The surface that the binder covered on RsmD, a bacterial 16S rRNA guanine methyltransferase, consisted of a short helix, the strand and loops beside it, and the end of a neighbouring helix. It mixed aromatic side chains with charged ones, many of them lysines.

Target sequence: MRIIAGKFKKAKLISVKSRNTRPTTDFLKEVIFSVLGDCEDKHTLDLYAGSGSLGLEALSRGAKTAVFVDMSENSIKAIKANLQKLNCAEICRIHKKKVAPYLKFESGNFDFIFVDPPYNKDLINPTVELIFNNHLLTENGKIIIERSKNETLKTEWSCYKIYDKDYGDSAVTLLANKIKE

The starting minibinder had 72 residues: QFLFSELRQKFLALFLRMEAAGLSDAEQYEIIKAEGRREMAKVGEDFDDDFADDFTRRILEKNRRYLEALNQ

Folding the sequences together gives this model.
């Protein structure tokens, strides 16, 4: 896994040895960031972070901060090693926590929240619900979801979708924060 | 529902009561932190003191902004 663009371009990330999750491909990461747009000065949250690939890509592309949440000790070790390698630890926070309890008590606001859980574990909908119910998005914030194409989001969130496309067995969905006009 | 979770509503209500009672910023901080720790204990995760402090600061900041918006 490598950083594709920005100030850390071509940096090789220390990976997490996981048998139960699909790593984000360089292709899907390029899709995500091409759709997401400008990362400059954004505050980011990387849930189910793994090696921190998505949050680190955002930092490389100009994001101001990144928070990484994962319950796995191996993931936390990889994230810490990658932050040290890239000399960006001072603008980051790392939480070894289950995502749902963490979200209940997180009070910050984020411009980009990455949601990339293990496929087919019914983790997407509870995670997105907590993000909305705890008001974790800035006004123009986005939730970026990498999922199995067979996982279905709650129908009530259809009005928030600004991107939803399949890529093989995977799908990328972006939800915007609802703006009352 | 997108405006406030149950937990957020609880802490806003507590804040408004403390404002009405005239509690100092320091008194409010300690009460919010203690109640936050009680809520954290209910979810069975080990939240350290730095996390509890961060939660408390952010909740008070959000509650203060809400009150300021009401008094505009």
């Amino acid at each position: 896994m490598r950083i594709i663009a920005g100030k850390f371009k071509k940096a090789k990330l220390i990976s997490v040895k996981s048998r139960n999750t699909r790593p984000t491909t360089d292709f899907l990461k390029e899709v995500i960031f091409s759709v997401l747009g400008d990362c400059e000065d954004k505050h980011t949250l990387d849930l189910y972070a793994g090696s921190g690939s998505l949050g680190l890509e955002a930092l490389s592309r100009g994001a101001k901060t990144a928070v990484f949440v994962d319950m796995s000790e191996n993931s936390i070790k990889a994230i810490k090693a990658n932050l040290q390698k890239l000399n960006c630890a001072e603008i980051c926070r790392i939480h070894k926590k289950k995502v749902a309890p963490y979200l209940k008590f997180e009070s910050g606001n984020f411009d980009f929240i990455f949601v990339d859980p293990p496929y087919n574990k019914d983790l997407i909908n509870p995670t997105v619900e907590l993000i909305f119910n705890n008001h974790l998005l800035t006004e123009n914030g986005k939730i970026i979801i990498e999922r199995s194409k067979n996982e279905t989001l709650k129908t009530e969130w259809s009005c928030y979708k600004i991107y939803d496309k399949d890529y093989g067995d995977s799908a990328v969905t972006l939800l915007a924060n609802k703006i009352k006009e | 529902q997108f405006l406030f979770s149950e937990l957020r509503q609880k802490f806003l209500a507590l804040f408004l009561r403390m404002e009405a009672a005239g509690l100092s910023d320091a008194e409010q901080y300690e009460i919010i932190k203690a109640e936050g720790r009680r809520e954290m204990a209910k979810v069975g995760e080990d939240f350290d003191d730095d996390f509890a402090d961060d939660f408390t600061r952010r909740i008070l900041e959000k509650n203060r902004r809400y009150l300021e918006a009401l008094n505009q």

Nothing was tested at the bench, and all structures and effects on binding came from computation. Each mutant was made from the best design so far and compared with it, beginning with a design that could not be placed reliably on the target.

E39D, in the binder's second helix, was predicted to leave binding about the same. It shortened an acidic side chain while keeping the charge. Neither version had a dependable position on the target, and the starting design was retained.

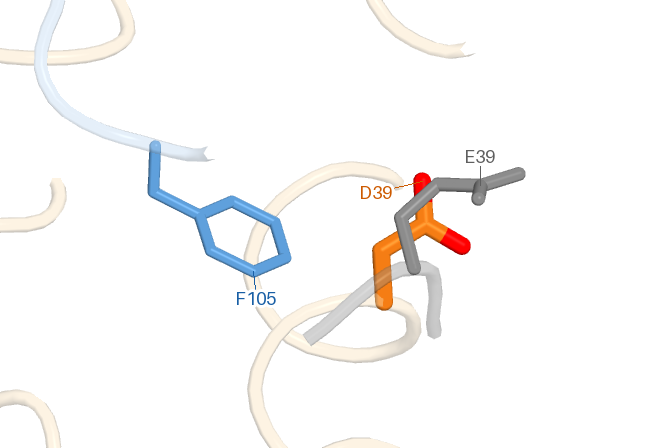
E39D near target Phe105, with the old side chain in gray, the new one in orange and target residues in blue. Throughout, dashed lines are the polar contacts of just the one model drawn; the text follows the consensus of the predictions, so the two can differ.

R58K, in the third helix, was predicted to strengthen binding. The binder now settled into a defined position, with its Lys58 forming a salt bridge to target Glu106 and resting against target Ser107 and Gly108. Arginine is also positive, so charge alone could not explain the gain; the slimmer lysine may have fitted this loop better. This became the best design so far.

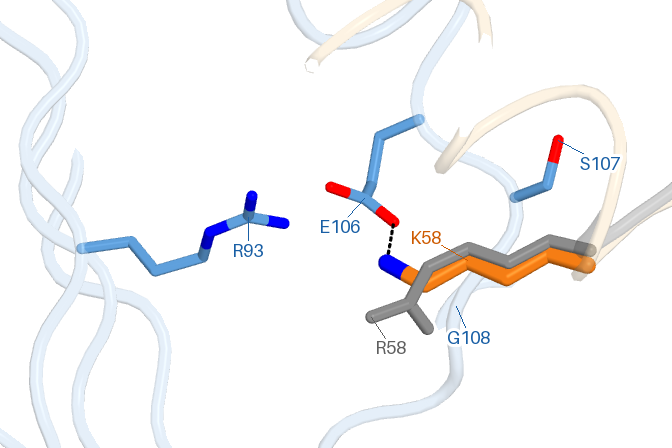
R58K with target Arg93, Glu106, Ser107 and Gly108.

F47Q+K58H was predicted to weaken binding sharply, and the placement became uncertain again. Phe47, in the loop after the binder's second helix, had lain against target Lys97, Pro101 and Phe105. Glutamine offers less nonpolar surface, while the short, mostly neutral histidine is a poor substitute for lysine in a salt bridge. Either replacement could have been responsible.

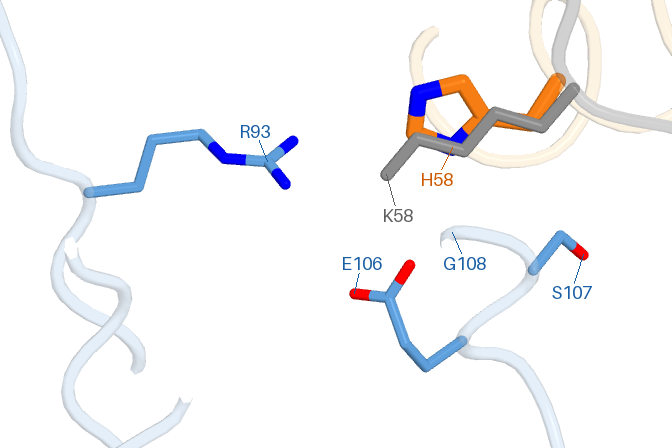
K58H with target Arg93, Glu106, Ser107 and Gly108.

With L7F, in the first helix, predicted binding hardly changed. Both side chains met target Lys104 and Phe105. Binder Arg8 gained a hydrogen bond to the backbone of target Asn134, and binder Lys62 reached target Ser107, but these brought no clear benefit and the mutant was set aside.

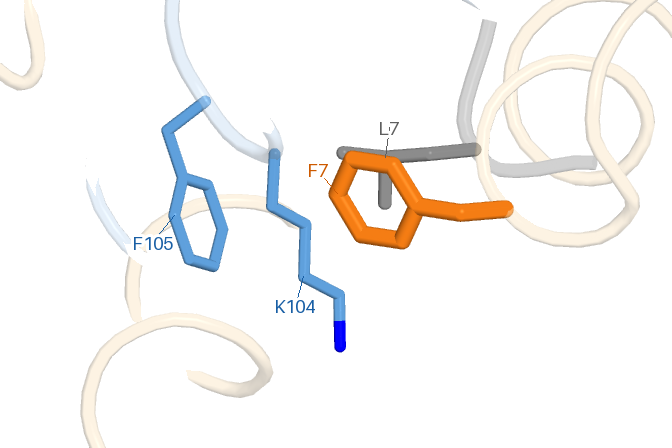
L7F beside target Lys104 and Phe105.

E39L+M40I+V43A+F47I was predicted to weaken binding greatly, leaving no trustworthy arrangement of the two chains. All four original binder residues had touched target Phe105, and Val43 and Phe47 also met target Pro101. The replacements were all nonpolar, which suggested that shape mattered as well as hydrophobicity, though no single one could be blamed.

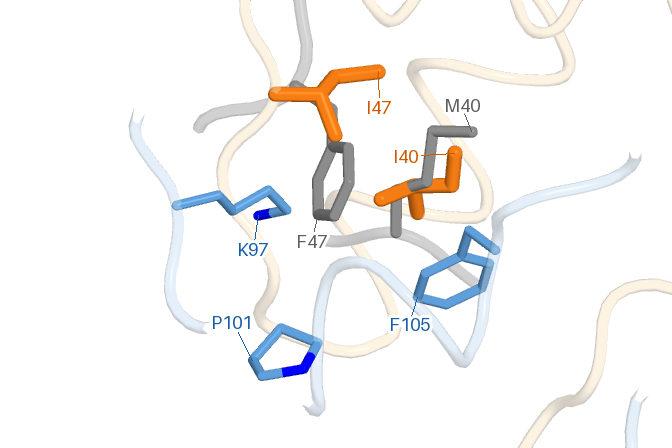
F47I and M40I with target Lys97, Pro101 and Phe105.

L7F+V43L+E45D+F47Y was predicted to strengthen binding. Binder Phe7 and Leu43 kept their predecessors' partners, the larger Leu43 perhaps filling the space by target Pro101, Lys104 and Phe105 more fully. In the binder's loop, Tyr47 retained only its contact with target Phe105, while Asp45 lay against target Lys97 and Pro101 and hydrogen-bonded to the backbone of Lys98.

Nearby, binder Gly44 gained a backbone hydrogen bond to target Lys98, and binder Asp48 a salt bridge to target Lys97. A better fit between the acidic loop and these lysines may have outweighed the contacts lost by binder Ser5 and Lys58. The credit could not be divided, and all four replacements were carried forward.

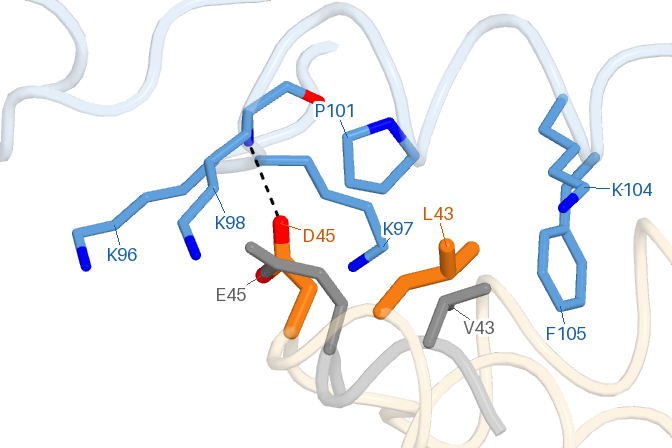
V43L and E45D with target Lys96, Lys97, Lys98, Pro101, Lys104 and Phe105.

For L3R+F7Y+D45A+K62L, binding was predicted to weaken severely, and the binder lost its defined position. Its Leu3 had leaned on target His135, its Phe7 on Lys104 and Phe105, and its Asp45 and Lys62 had hydrogen-bonded to the target backbone at Lys98 and Ser107. The mutant added polarity at two nonpolar contacts and removed two polar side chains, so several causes were plausible. It was discarded.

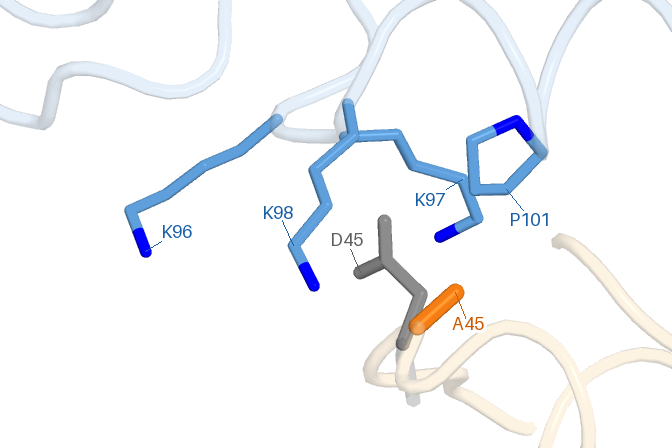
D45A, overlaid on the earlier design's pose, with target Lys96, Lys97, Lys98 and Pro101.

G36L+Y47I+F55W+I59N was also predicted to weaken binding substantially, with no reliable placement. Binder Tyr47 and Phe55 had rested on target Phe105, while binder Gly36 only grazed it and Ile59 just reached target Ser107. Extra bulk at positions 36 and 55 may have crowded the target's ring, although the lost aromatic at 47 or the polar residue at 59 could also have contributed.

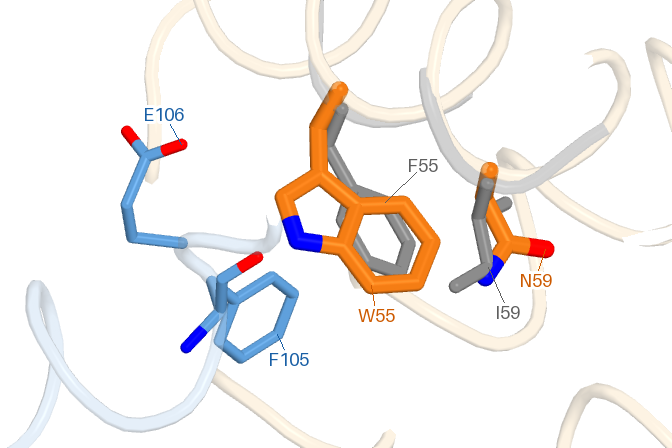
F55W and I59N, overlaid on the earlier design's pose, with target Phe105 and Glu106.

F7E alone was predicted to weaken binding drastically, and left the binder's position unresolved. Glutamate might seem a natural partner for target Lys104, but much of a lysine side chain is hydrocarbon. That stem and the ring of target Phe105 apparently needed nonpolar cover, which a carboxylate could not give.

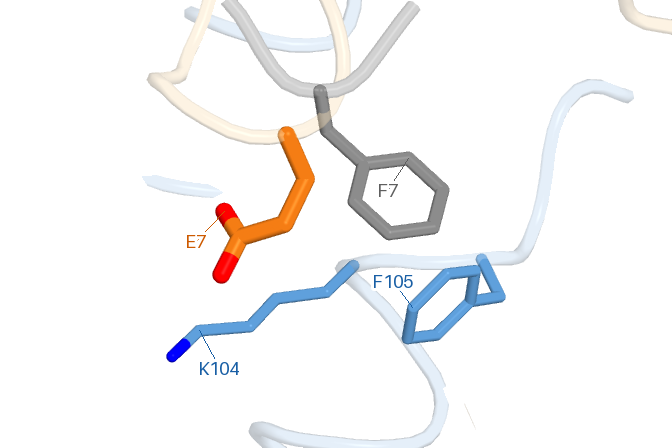
F7E beside target Lys104 and Phe105.

F7P was predicted to weaken binding by a wide margin. Proline still touched target Lys104 and Phe105, binder Phe4 gained contact with target His135, and binder Ser5 hydrogen-bonded to the backbone of target Lys104. These contacts did not explain the loss. Proline's small ring probably covered less surface, and it may have altered the start of the helix.

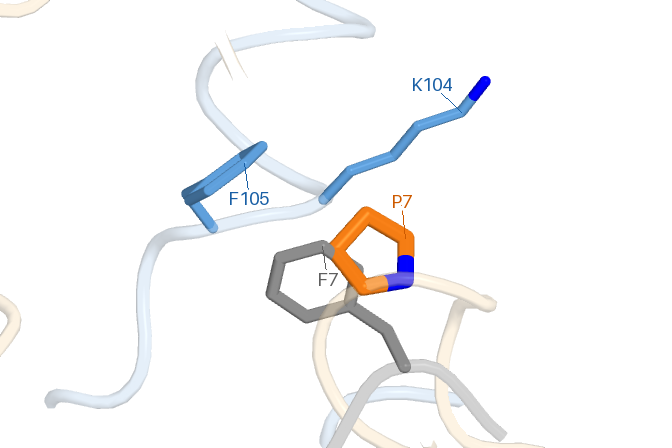
F7P beside target Lys104 and Phe105.

R8Q, in the first helix, was predicted to strengthen binding and was kept. Binder Arg8 had only brushed target Ser107, and Gln8 was similarly peripheral to target Glu106 and Ser107. Hydrogen bonds from binder Ser5 to target Asn134 and from binder Lys62 to target Ser107 disappeared, so the contacts gave no reason for the gain. Removing a positive charge near a lysine-rich surface was one possibility.

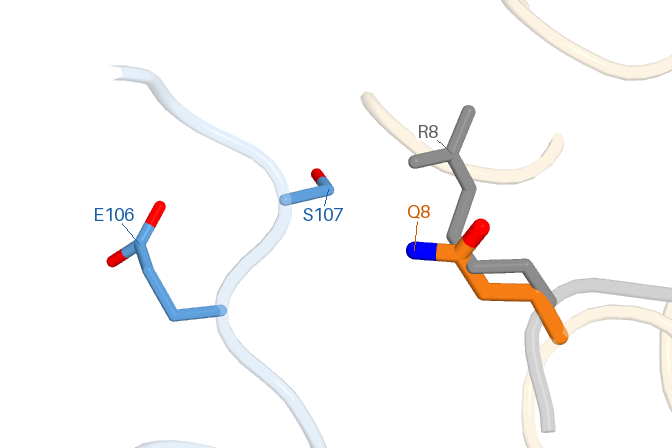
R8Q with target Glu106 and Ser107.

D48N was predicted to weaken binding. Binder Asp48 had formed a salt bridge with target Lys97, whereas asparagine scarcely reached that lysine. Because the two residues are almost the same size, the loss pointed to the negative charge as the useful feature, and Asp48 stayed.

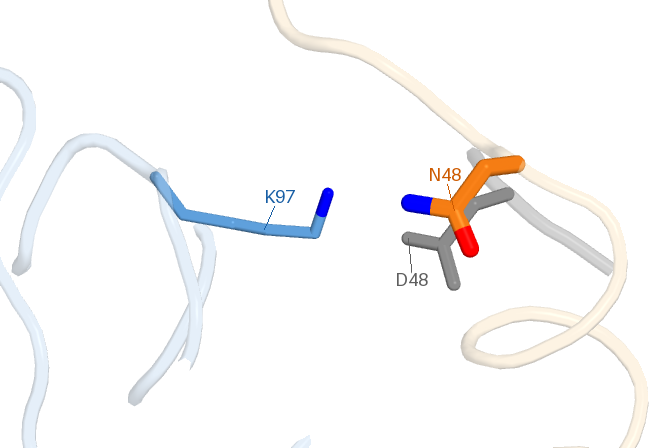
D48N beside target Lys97.

With F7D, binding was predicted to weaken heavily, and no dependable complex emerged. Like glutamate, aspartate replaced the ring that had covered target Lys104 and Phe105 with a charge, supporting the view that this spot favored a nonpolar partner.

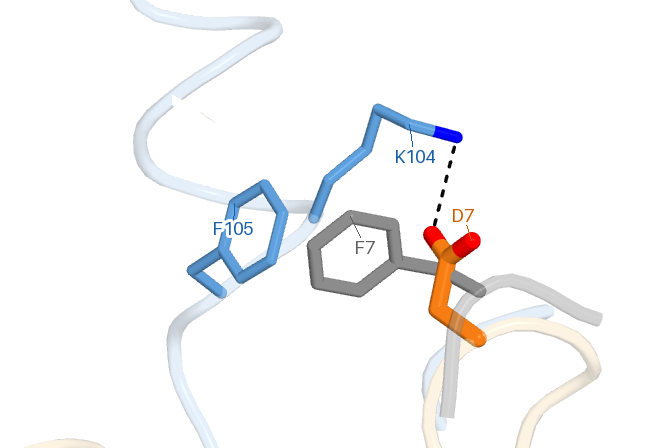
F7D beside target Lys104 and Phe105.

E61A+L67Y, both in the third helix, was predicted to strengthen binding and became the best design so far. Neither position made a lasting contact with the target before or after. Any benefit was presumably indirect, perhaps through the binder's own fold, and could not be assigned to either replacement.

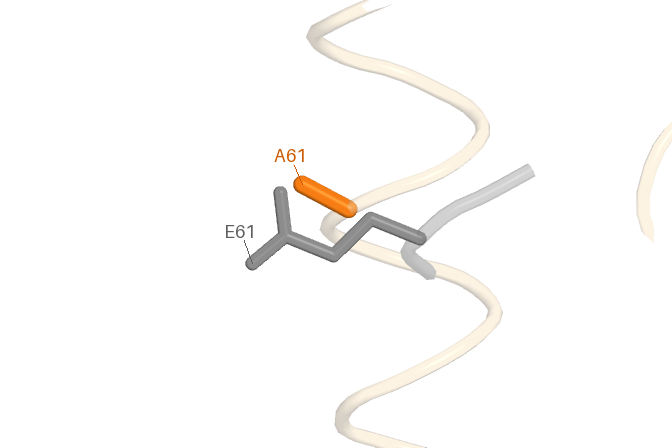
E61A, with no target residue close enough to be drawn.

F7L was predicted to weaken binding markedly. Leucine kept the contact with target Phe105 but lost the one with Lys104, and the mutant fared badly even though binder Asp54 was no longer close to the like-charged target Glu106. Leucine and phenylalanine had been interchangeable earlier, when both reached Lys104. The preference for the larger ring therefore seemed to depend on the replacements made since.

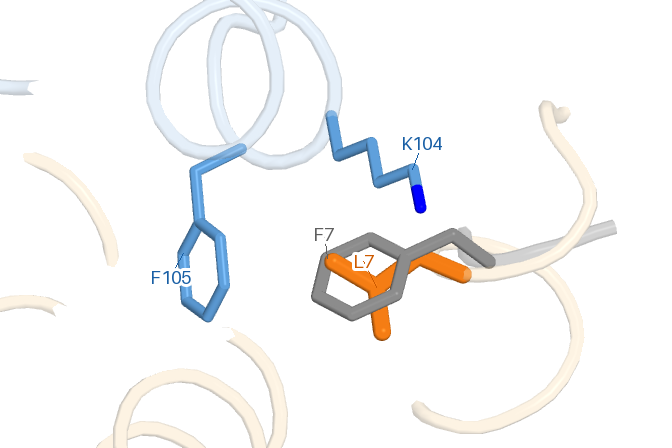
F7L beside target Lys104 and Phe105.

F4I+L43Y+F55R+K58N was predicted to weaken binding steeply, and the binder could no longer be placed with confidence. Its Phe4 had only skimmed target His135, but the other positions were more involved. Tyrosine may have been too bulky for the space by target Pro101, Lys104 and Phe105, arginine replaced a ring facing Phe105 with a charge, and asparagine could not form the salt bridge to target Glu106. Their separate effects were unknown.

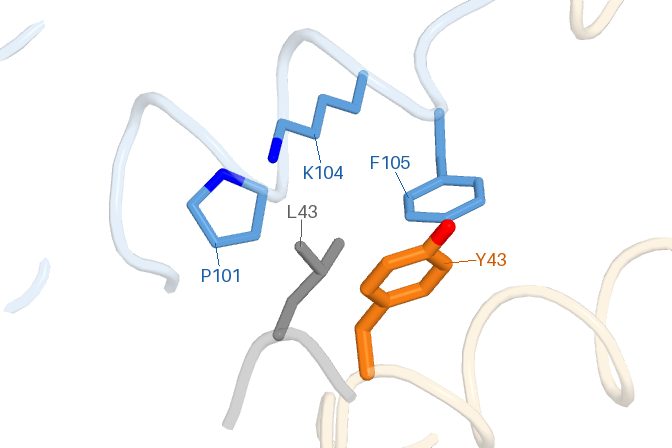
L43Y with target Pro101, Lys104 and Phe105.

The best design overall carried L7F+R8Q+V43L+E45D+F47Y+R58K+E61A+L67Y. It was predicted to bind far more strongly than the starting design, with a confidently modelled interface.

Final sequence: QFLFSEFQQKFLALFLRMEAAGLSDAEQYEIIKAEGRREMAKLGDDYDDDFADDFTRKILAKNRRYYEALNQ

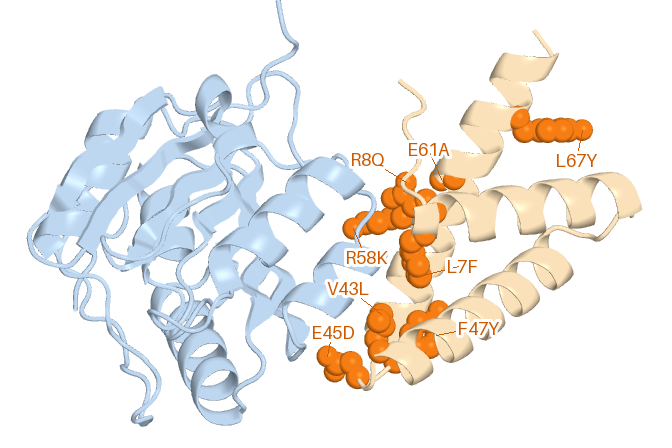
The final complex, with the target in pale blue, the binder in pale orange and side chains that differ from the start as orange spheres.

The predictions favored a fitted, largely nonpolar collar around target Phe105, supplied by binder Phe7, Met40, Leu43, Tyr47, Phe51 and Phe55, with Glu39 alongside. Position 7 had the clearest need, a large nonpolar side chain that also covered target Lys104. Acids and proline there were costly, as was leucine in the matured design. Support for a medium aliphatic residue at 43 and aromatics at 47 and 55 was less direct, because these positions changed only in combinations.

Around the collar, the predictions favored matched charges: binder Lys58 against target Glu106, and binder Asp48 against target Lys97. Binder residues 44 to 46 added hydrogen bonds to target Lys97 and Lys98, while binder Asp54 paired with target Arg93, though it was never varied. At the edge, neutral glutamine was preferred to arginine at binder position 8. The changes to avoid were neutralizing Asp48 and reshaping several collar residues at once, and extra peripheral contacts were no guarantee of stronger predicted binding.